The target was a cell surface protein from Myxococcota, and the sequence used may represent just one of its domains. The binding site was formed by loops, which presented a mixture of hydrophobic side chains, charged groups and exposed backbone.

Target sequence: MVPDDTFATKVVSYTKGACGGFGASFLPSIVLGPPAGAGDQAGSLDVVSLGNGGEIVLSVEPNAIVDGPGNDFVVFENAFFAGGDRSLPFVDLGEVSVSDDGVTWVTFPCTATAAPYGSCAGWSPVYSAPDNGISPLEDRAGGDRFDLATIGVTRAKLVRIRDKGTKACSPGLTSNGFDLDALAVLHGAH

Starting design, a 66-residue minibinder: QPFFDFDTDDPEKFLEIMKKFIETYREKLSPAQLNALEQQLTEPDKARQKFQFTKMANYFLHELNQ

Modelled complex:
């Protein structure tokens, strides 16, 4: 059982990047609420794909993310190992920024080019799903976790995720880039 | 570069596209990459098949062109 205000409540904006857009016709609901993780052998389809340089901004209002001990929120993508082969991590990184007022944004560094990818989103598989007994708040849920203290932020109501990819696009591709499943607050204002 | 147009909702046509892609790149992709693509040939959920194959194919082509 998770608190009623655990998840994002609104998509403030979505800007599709090149060869993105998968799942966008189901916005906002497909990225609101708990993750529907498919584990580490396949990527979940319960996502929206950002595409090259695409961006999504989520609000947790009326809640806010606050700085507490350890990680304060988690971003759920659908990272996996292609064909179940651990030598083929399928990783599409997202840069994460937060804001309390929608004007001033502070960004988690996302500069790694190999695992561990640090404060990037989009590299940890998601194991939590509805009805599988894995809470989205526990460590075994997967996802990429973020600590506001590491960037000097005490409170944020908005999270921005921007795809970092620059891949050339095959015709008909809509699933390129970072795939957002969900956002969960670990330390909330209420 | 060989042209592959993944923009079809016809499952039988998409199956042929997948097979042609795999045969075209068999000599250039690793055994692990080929296995990951070949596993999609038998995926019963056609929306999942299209999503996964096109994403993997594009990802692997990007790596080949680096």
């Amino acid at each position: 059982m998770v608190p009623d205000d655990t998840f994002a409540t609104k998509v403030v904006s979505y800007t599709k990047g090149a060869c993105g857009g998968f799942g966008a016709s189901f916005l906002p609901s497909i990225v609101l609420g708990p993750p529907a993780g498919a584990g580490d052998q396949a990527g979940s389809l319960d996502v929206v794909s950002l595409g090259n340089g695409g961006e999504i901004v989520l609000s947790v209002e009326p809640n806010a993310i606050v700085d507490g001990p350890g990680n304060d929120f988690v971003v759920f993508e659908n990272a996996f190992f292609a064909g179940g082969d651990r030598s083929l991590p399928f990783v599409d990184l997202g840069e994460v920024s937060v804001s309390d007022d929608g004007v001033t944004w502070v960004t988690f560094p996302c500069t790694a080019t190999a695992a561990p990818y640090g404060s990037c989103a989009g590299w940890s598989p998601v194991y939590s799903a509805p009805d599988n007994g894995i809470s989205p708040l526990e460590d075994r849920a997967g996802g990429d976790r973020f600590d506001l203290a590491t960037i000097g932020v005490t409170r944020a109501k908005l999270v921005r995720i921007r795809d970092k990819g620059t891949k050339a696009c095959s015709p008909g591709l809509t699933s390129n880039g970072f795939d957002l499943d969900a956002l969960a607050v670990l330390h909330g204002a209420h | 570069q060989p042209f592959f147009d993944f923009d079809t909702d016809d499952p039988e046509k998409f199956l042929e596209i997948m097979k042609k892609f795999i045969e075209t790149y068999r000599e250039k992709l690793s055994p692990a990459q080929l296995n990951a693509l070949e596993q999609q040939l038998t995926e019963p959920d056609k929306a999942r098949q299209k999503f996964q194959f096109t994403k993997m194919a594009n990802y692997f082509l990007h790596e080949l062109n680096q």

The binder met the site with its N-terminal loop and its second and third helices. All structures and outcomes here were computed, with each effect judged at a predicted interface rather than measured. Every mutant was made by swapping binder residues in the best design so far, called the reference, and was then compared with it.

## Mutant 1: position 48

With arginine 48 changed to isoleucine, the binder's predicted hold on the target was weaker. Arg48, on the third helix, had hydrogen-bonded to the backbone of the target's Gly43 and rested against its Leu45. Isoleucine's side chain cannot donate a hydrogen bond, which may explain the loss, although the mutant could not be placed reliably on the target. The starting design remained the reference.

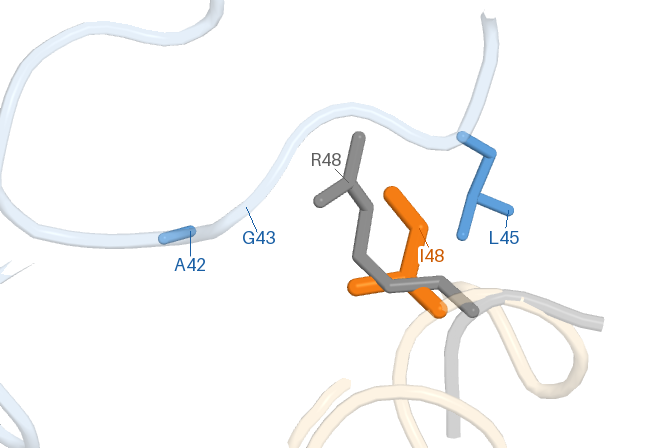
Arginine 48 to isoleucine near the target's Ala42, Gly43 and Leu45, with the old side chain gray, the new one orange and target residues blue. Only one of the repeated predictions is pictured each time, with dashes for its possible hydrogen bonds; only those that persist from model to model count as bonds in the text.

## Mutant 2: position 51

Predicted affinity for the phenylalanine 51 to leucine mutant fell steeply. Phe51, also on the third helix, had lain against the target's Phe22, Leu45 and Ser175. The mutant's position was uncertain, but leucine presumably could not cover this largely hydrophobic patch as a broad, flat ring did. Phenylalanine was kept.

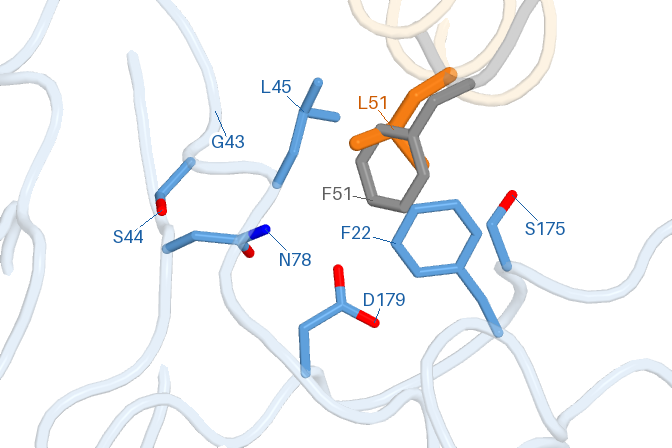
Phenylalanine 51 to leucine, with target residues including Phe22, Leu45 and Ser175.

## Mutant 3: positions 52 and 60

Changing glutamine 52 to glutamate and phenylalanine 60 to tyrosine brought a large predicted loss of binding. On the third helix, Gln52 had hydrogen-bonded to the backbone of the target's Gly43, while Phe60 only grazed the target's Ala82. Glutamate lacks glutamine's amide donor and brings a negative charge, but with paired swaps and no dependable model of the complex, the cause stayed open. Both were dropped.

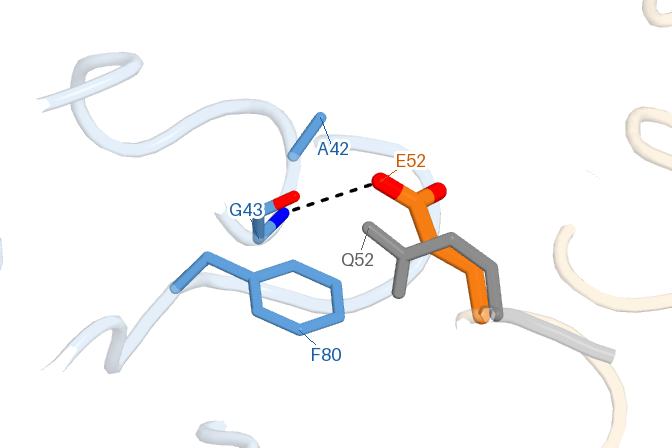
Glutamine 52 to glutamate beside the target's Ala42, Gly43 and Phe80.

## Mutant 4: position 62

The histidine 62 to asparagine mutant's affinity was estimated to be higher than that of the reference. His62, near the end of the third helix, had simply leaned on the target's Lys167. Asn62 kept that contact, reached the target's Ala168 and hydrogen-bonded to its backbone, suggesting that a short amide suited this loop. The binder's Phe3 also shifted from the target's Pro171 to Ala168. This mutant became the reference.

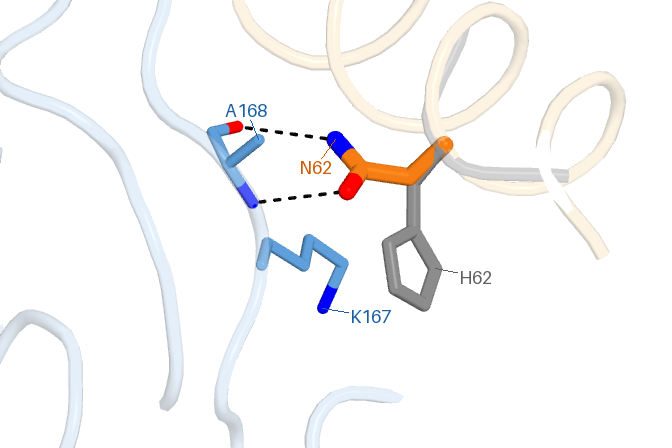
Histidine 62 to asparagine beside the target's Lys167 and Ala168.

## Mutant 5: positions 39, 52 and 59

Swapping glutamine 39 to leucine, glutamine 52 to methionine and tyrosine 59 to histidine strengthened predicted binding. Leu39, on the second helix, stayed against the target's Gly83 but gave up glutamine's hydrogen bond to its backbone. Gln52 had touched the target's Phe80 in the reference, and Met52 extended that contact to Ala42. His59, on the third helix, retained tyrosine's packing against the target's Phe90 and Lys167 and added a hydrogen bond to the lysine.

The binder's Phe60 lost touch with Phe90. The extra nonpolar contact and the new hydrogen bond could both have helped, but no swap was isolated. All three passed into the new reference.

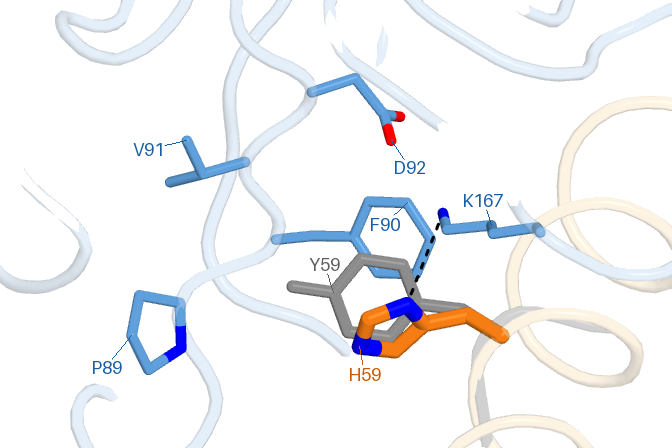
Tyrosine 59 to histidine, with target residues including Phe90, Val91 and Lys167.

## Mutant 6: positions 51, 56 and 58

With phenylalanine 51 to valine, methionine 56 to valine and asparagine 58 to alanine, the modelled hold on the target was much weaker. Each swap shortened a side chain on the third helix. Val51 still met the target's Phe22 and Leu45 but lost Val47 and Ser175. Met56 had covered the target's Phe80, Ala82 and Phe90, whereas Val56 scarcely reached the two rings.

Ala58 remained against the target's Leu173 but forfeited asparagine's hydrogen bonds to Ala168 and Ser170. Packing and polar contacts had thinned together, so the blame could not be divided. The reference stood.

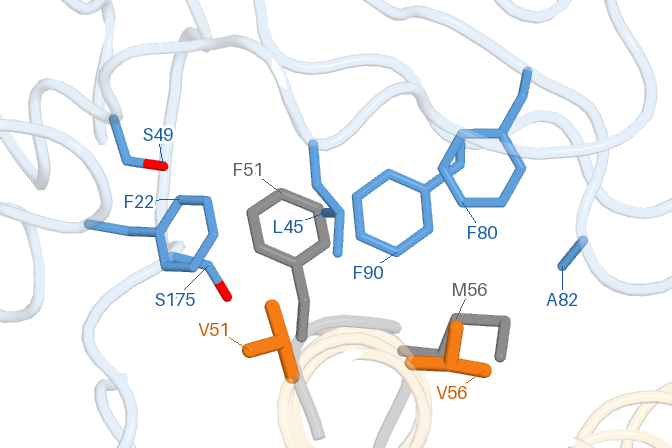
Phenylalanine 51 to valine and methionine 56 to valine, with target residues including Phe22, Leu45, Phe80 and Phe90.

## Mutant 7: position 4

Predicted affinity went down for the phenylalanine 4 to arginine mutant. Phe4, in the N-terminal loop, had only brushed the target's Ser170 and Pro171, and Arg4 made no lasting contact. Its neighbours, however, let go of Pro171: the binder's Asp5 lost its packing and Phe6 its backbone hydrogen bond. Phe4 may therefore have helped position the loop, and it was retained.

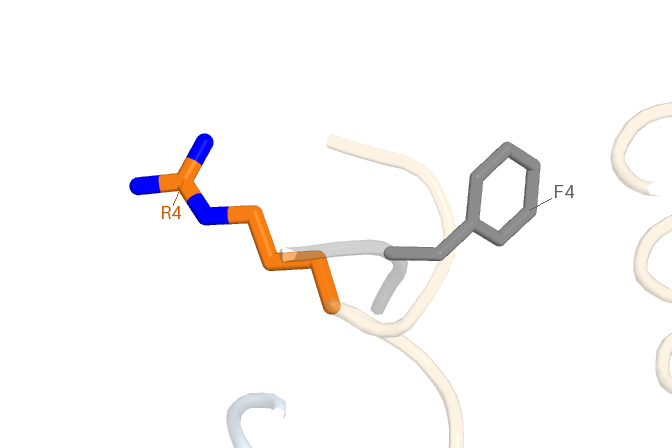
Phenylalanine 4 to arginine, with the old binder laid onto the new pose and no target residue near enough to draw.

## Mutant 8: positions 48 and 51

Combining arginine 48 to isoleucine with phenylalanine 51 to methionine produced a large computed loss of binding. These swaps removed both the side chain that bonded to the target's Gly43 and the ring that lay on its Phe22, Leu45 and Val47. No trustworthy placement emerged. Isoleucine had already fared poorly alone in an earlier design, but methionine's share could not be read from this pair. Neither was adopted.

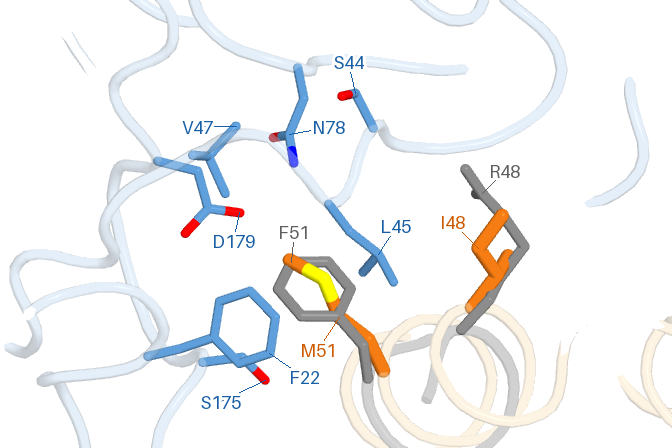
Phenylalanine 51 to methionine and arginine 48 to isoleucine, with target residues including Phe22, Leu45 and Val47.

## Mutant 9: positions 51, 52 and 58

For the mutant with phenylalanine 51 to histidine, methionine 52 to glutamine and asparagine 58 to glutamate, estimated affinity was far below that of the reference. The complex was too uncertain to show new contacts. Histidine may have been too polar for the target's Phe22 and Leu45, and glutamate could not donate hydrogen bonds to its Ala168 and Ser170 as asparagine could. Glutamine had been tolerated at 52 in earlier references. The set was discarded.

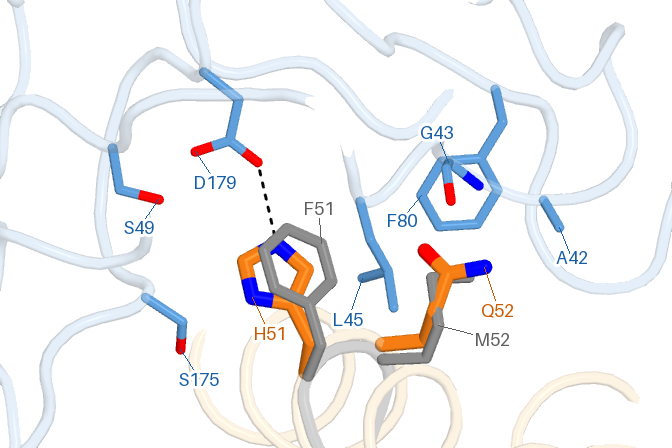
Phenylalanine 51 to histidine and methionine 52 to glutamine, with target residues including Ala42, Leu45 and Phe80.

## Mutant 10: positions 39, 52 and 62

Swapping leucine 39 to glutamine, methionine 52 to leucine and asparagine 62 to glutamine greatly weakened predicted binding. The local contacts explained little. Gln39 regained its hydrogen bond to the target's Gly83, and Leu52 kept the target's Ala42 and Phe80. Gln62 bonded to the backbone of the target's Lys167 and Ala168, though it no longer packed against the alanine.

Farther away, the binder's Asp5 and Phe6 lost their contacts with the target's Ser170 and Pro171. That loosening of the loop may have outweighed the new hydrogen bonds. The reference was unchanged.

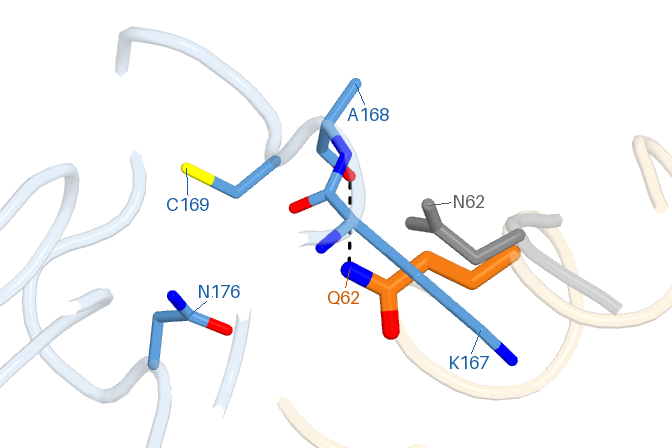
Asparagine 62 to glutamine, with the target's Lys167, Ala168, Cys169 and Asn176.

## Mutant 11: positions 6, 32 and 39

With phenylalanine 6 to tyrosine, alanine 32 to isoleucine and leucine 39 to phenylalanine, the binder's expected hold on the target was weaker. Ile32, on the second helix, added the target's Asp85 to alanine's contact with Leu88. But Tyr6 gave up the target's Ser170 and Pro171, and Phe39 no longer sat steadily on Gly83. The binder's His59 also lost its hydrogen bond to the target's Lys167. Added bulk seemed to cost more contact than it gained, and none of these swaps was kept.

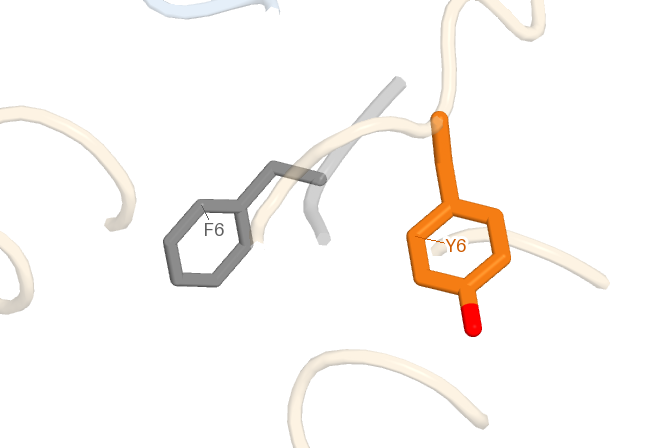
Phenylalanine 6 to tyrosine, with the old binder laid onto the new pose and no target residue close enough to show.

## Mutant 12: positions 48 and 56

Predicted affinity went up for the mutant with arginine 48 to tyrosine and methionine 56 to leucine. Tyr48 preserved the hydrogen bond to the backbone of the target's Gly43 and the contact with Leu45, and now packed against Gly43 too. A ring bearing a hydroxyl plausibly suited this spot, since glycine leaves the backbone open to both packing and bonding.

Leu56 touched only the target's Phe90, giving up Phe80 and Ala82, while the backbone of the binder's Lys55 gained a hydrogen bond to the target's Ser175. The gain could not be assigned to either swap alone, and both entered the new reference.

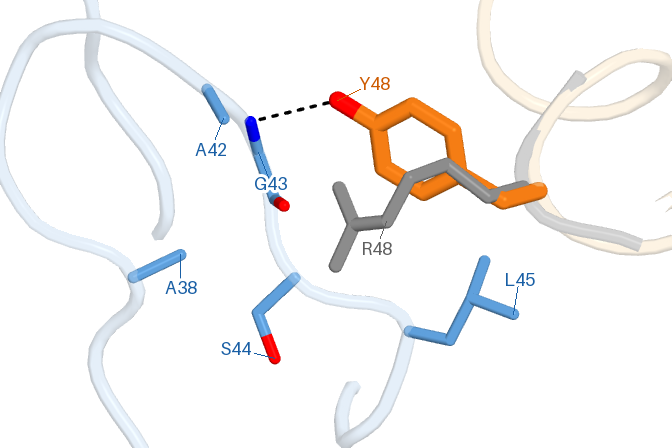
Arginine 48 to tyrosine, with target residues including Gly43, Ser44 and Leu45.

## Mutant 13: positions 48 and 56

Changing tyrosine 48 to arginine and leucine 56 to arginine led to a large modelled loss of binding. Arg48 kept the hydrogen bond to the target's Gly43 but not the packing. Arg56 lay against the target's Ala82 and Phe90, while the binder's Gln33, Ala36 and Leu39 lost the target's Leu88, Ala82 and Gly83, respectively.

Since earlier references had carried Arg48, suspicion fell on the long, charged residue at 56, which may have displaced the second helix. That idea was not tested separately. The reference stayed.

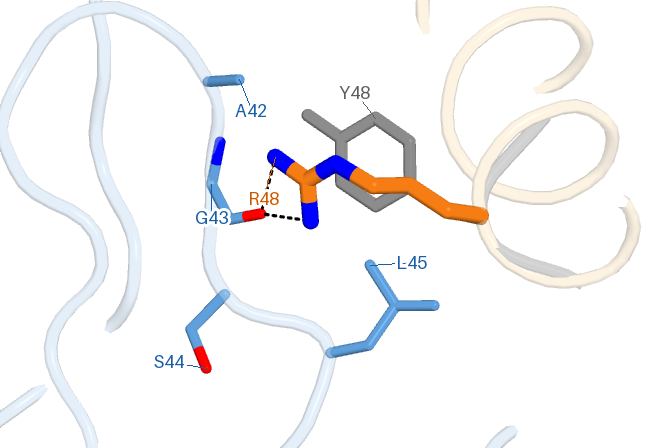
Tyrosine 48 to arginine beside the target's Ala42, Gly43, Ser44 and Leu45.

## Mutant 14: positions 58 and 62

The affinity of the mutant with asparagine 58 to glutamine and asparagine 62 to aspartate was estimated to be lower than the reference's. The longer Gln58 still bonded to the target's Ala168 but lost its hydrogen bonds to Ser170. Asp62 touched only the target's Lys167, forming no salt bridge and losing the bond to Ala168. This loop appeared to suit both the length and the donor group of asparagine, so both asparagines were retained.

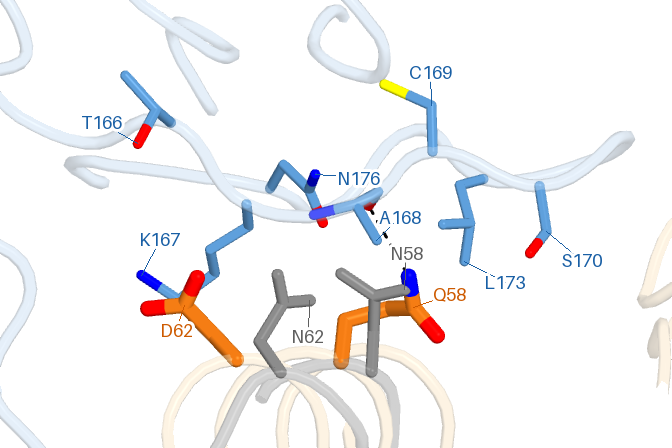
Asparagine 58 to glutamine and asparagine 62 to aspartate, with target residues including Lys167, Ala168 and Ser170.

## Mutant 15: position 51

The swap of phenylalanine 51 to methionine, made alone, weakened predicted binding. Met51 still met the target's Phe22, Leu45 and Ser175, but missed Val47, and its backbone no longer bonded to Ser175. The binder's Thr54 and Lys55 each lost a hydrogen bond to that serine, and Lys55 lost its salt bridge with the target's Asp92.

The rigid ring may thus have seated the helix for its polar neighbours. Methionine's length perhaps made it a closer substitute than leucine, though the two were tested in different references. Phe51 stayed.

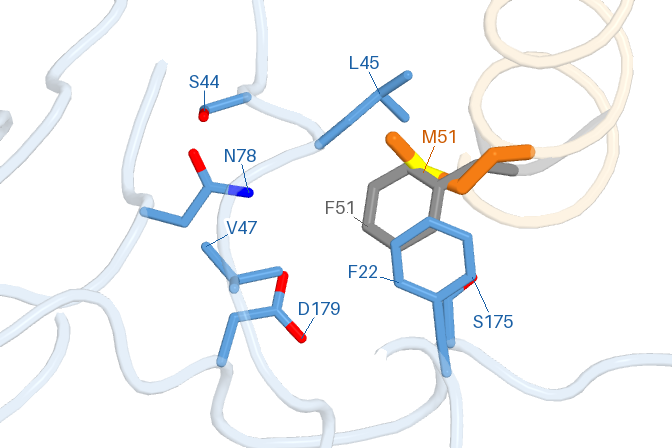
Phenylalanine 51 to methionine, with target residues including Phe22, Leu45, Val47 and Ser175.

## The resulting design

The best design was mutant 12, which had a confidently modelled interface and was predicted to bind far better than the starting design. It carried six swaps: glutamine 39 to leucine, arginine 48 to tyrosine, glutamine 52 to methionine, methionine 56 to leucine, tyrosine 59 to histidine and histidine 62 to asparagine.

Final sequence: QPFFDFDTDDPEKFLEIMKKFIETYREKLSPAQLNALELQLTEPDKAYQKFMFTKLANHFLNELNQ

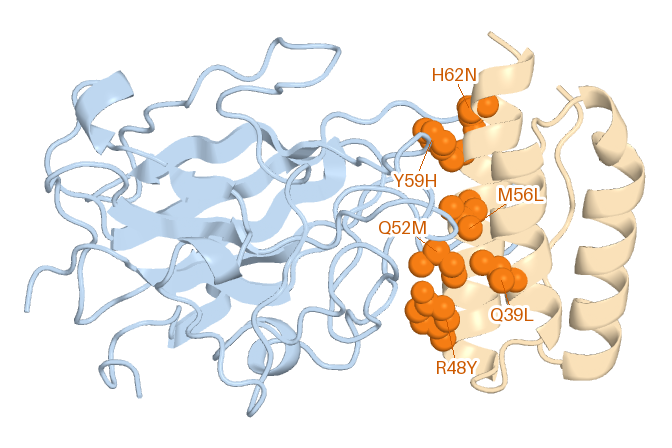
The whole final complex, with the target pale blue, the binder pale orange and side chains that differ from the start as orange spheres.

## What the target wanted

The predictions favored an interface centred on the binder's third helix. They preferred phenylalanine at 51, against the target's Phe22, Leu45 and Val47, and a hydrogen-bond donor at 48 for the target's Gly43, with tyrosine in the best design. Asparagines at 58 and 62 suited the target loop around Ala168. Lys55, never swapped, formed salt bridges with the target's Asp92 and Asp179.

Nonpolar residues at 39, 52 and 56 and histidine at 59 were also favored, though only as parts of combinations. Around this core, the best design kept Phe4 and Phe6 in the N-terminal loop, which lay along the target's Ser170 and Pro171, and its second helix rested on the target's Ala82, Gly83 and Leu88.

The predictions argued against replacing Phe51, putting isoleucine at 48 or disturbing the N-terminal loop. Less directly, they discouraged arginine at 56 and acidic side chains at 52, 58 and 62. Several mutants gained contacts and still fared worse, so a new contact was worth weighing against whatever the rest of the interface gave up.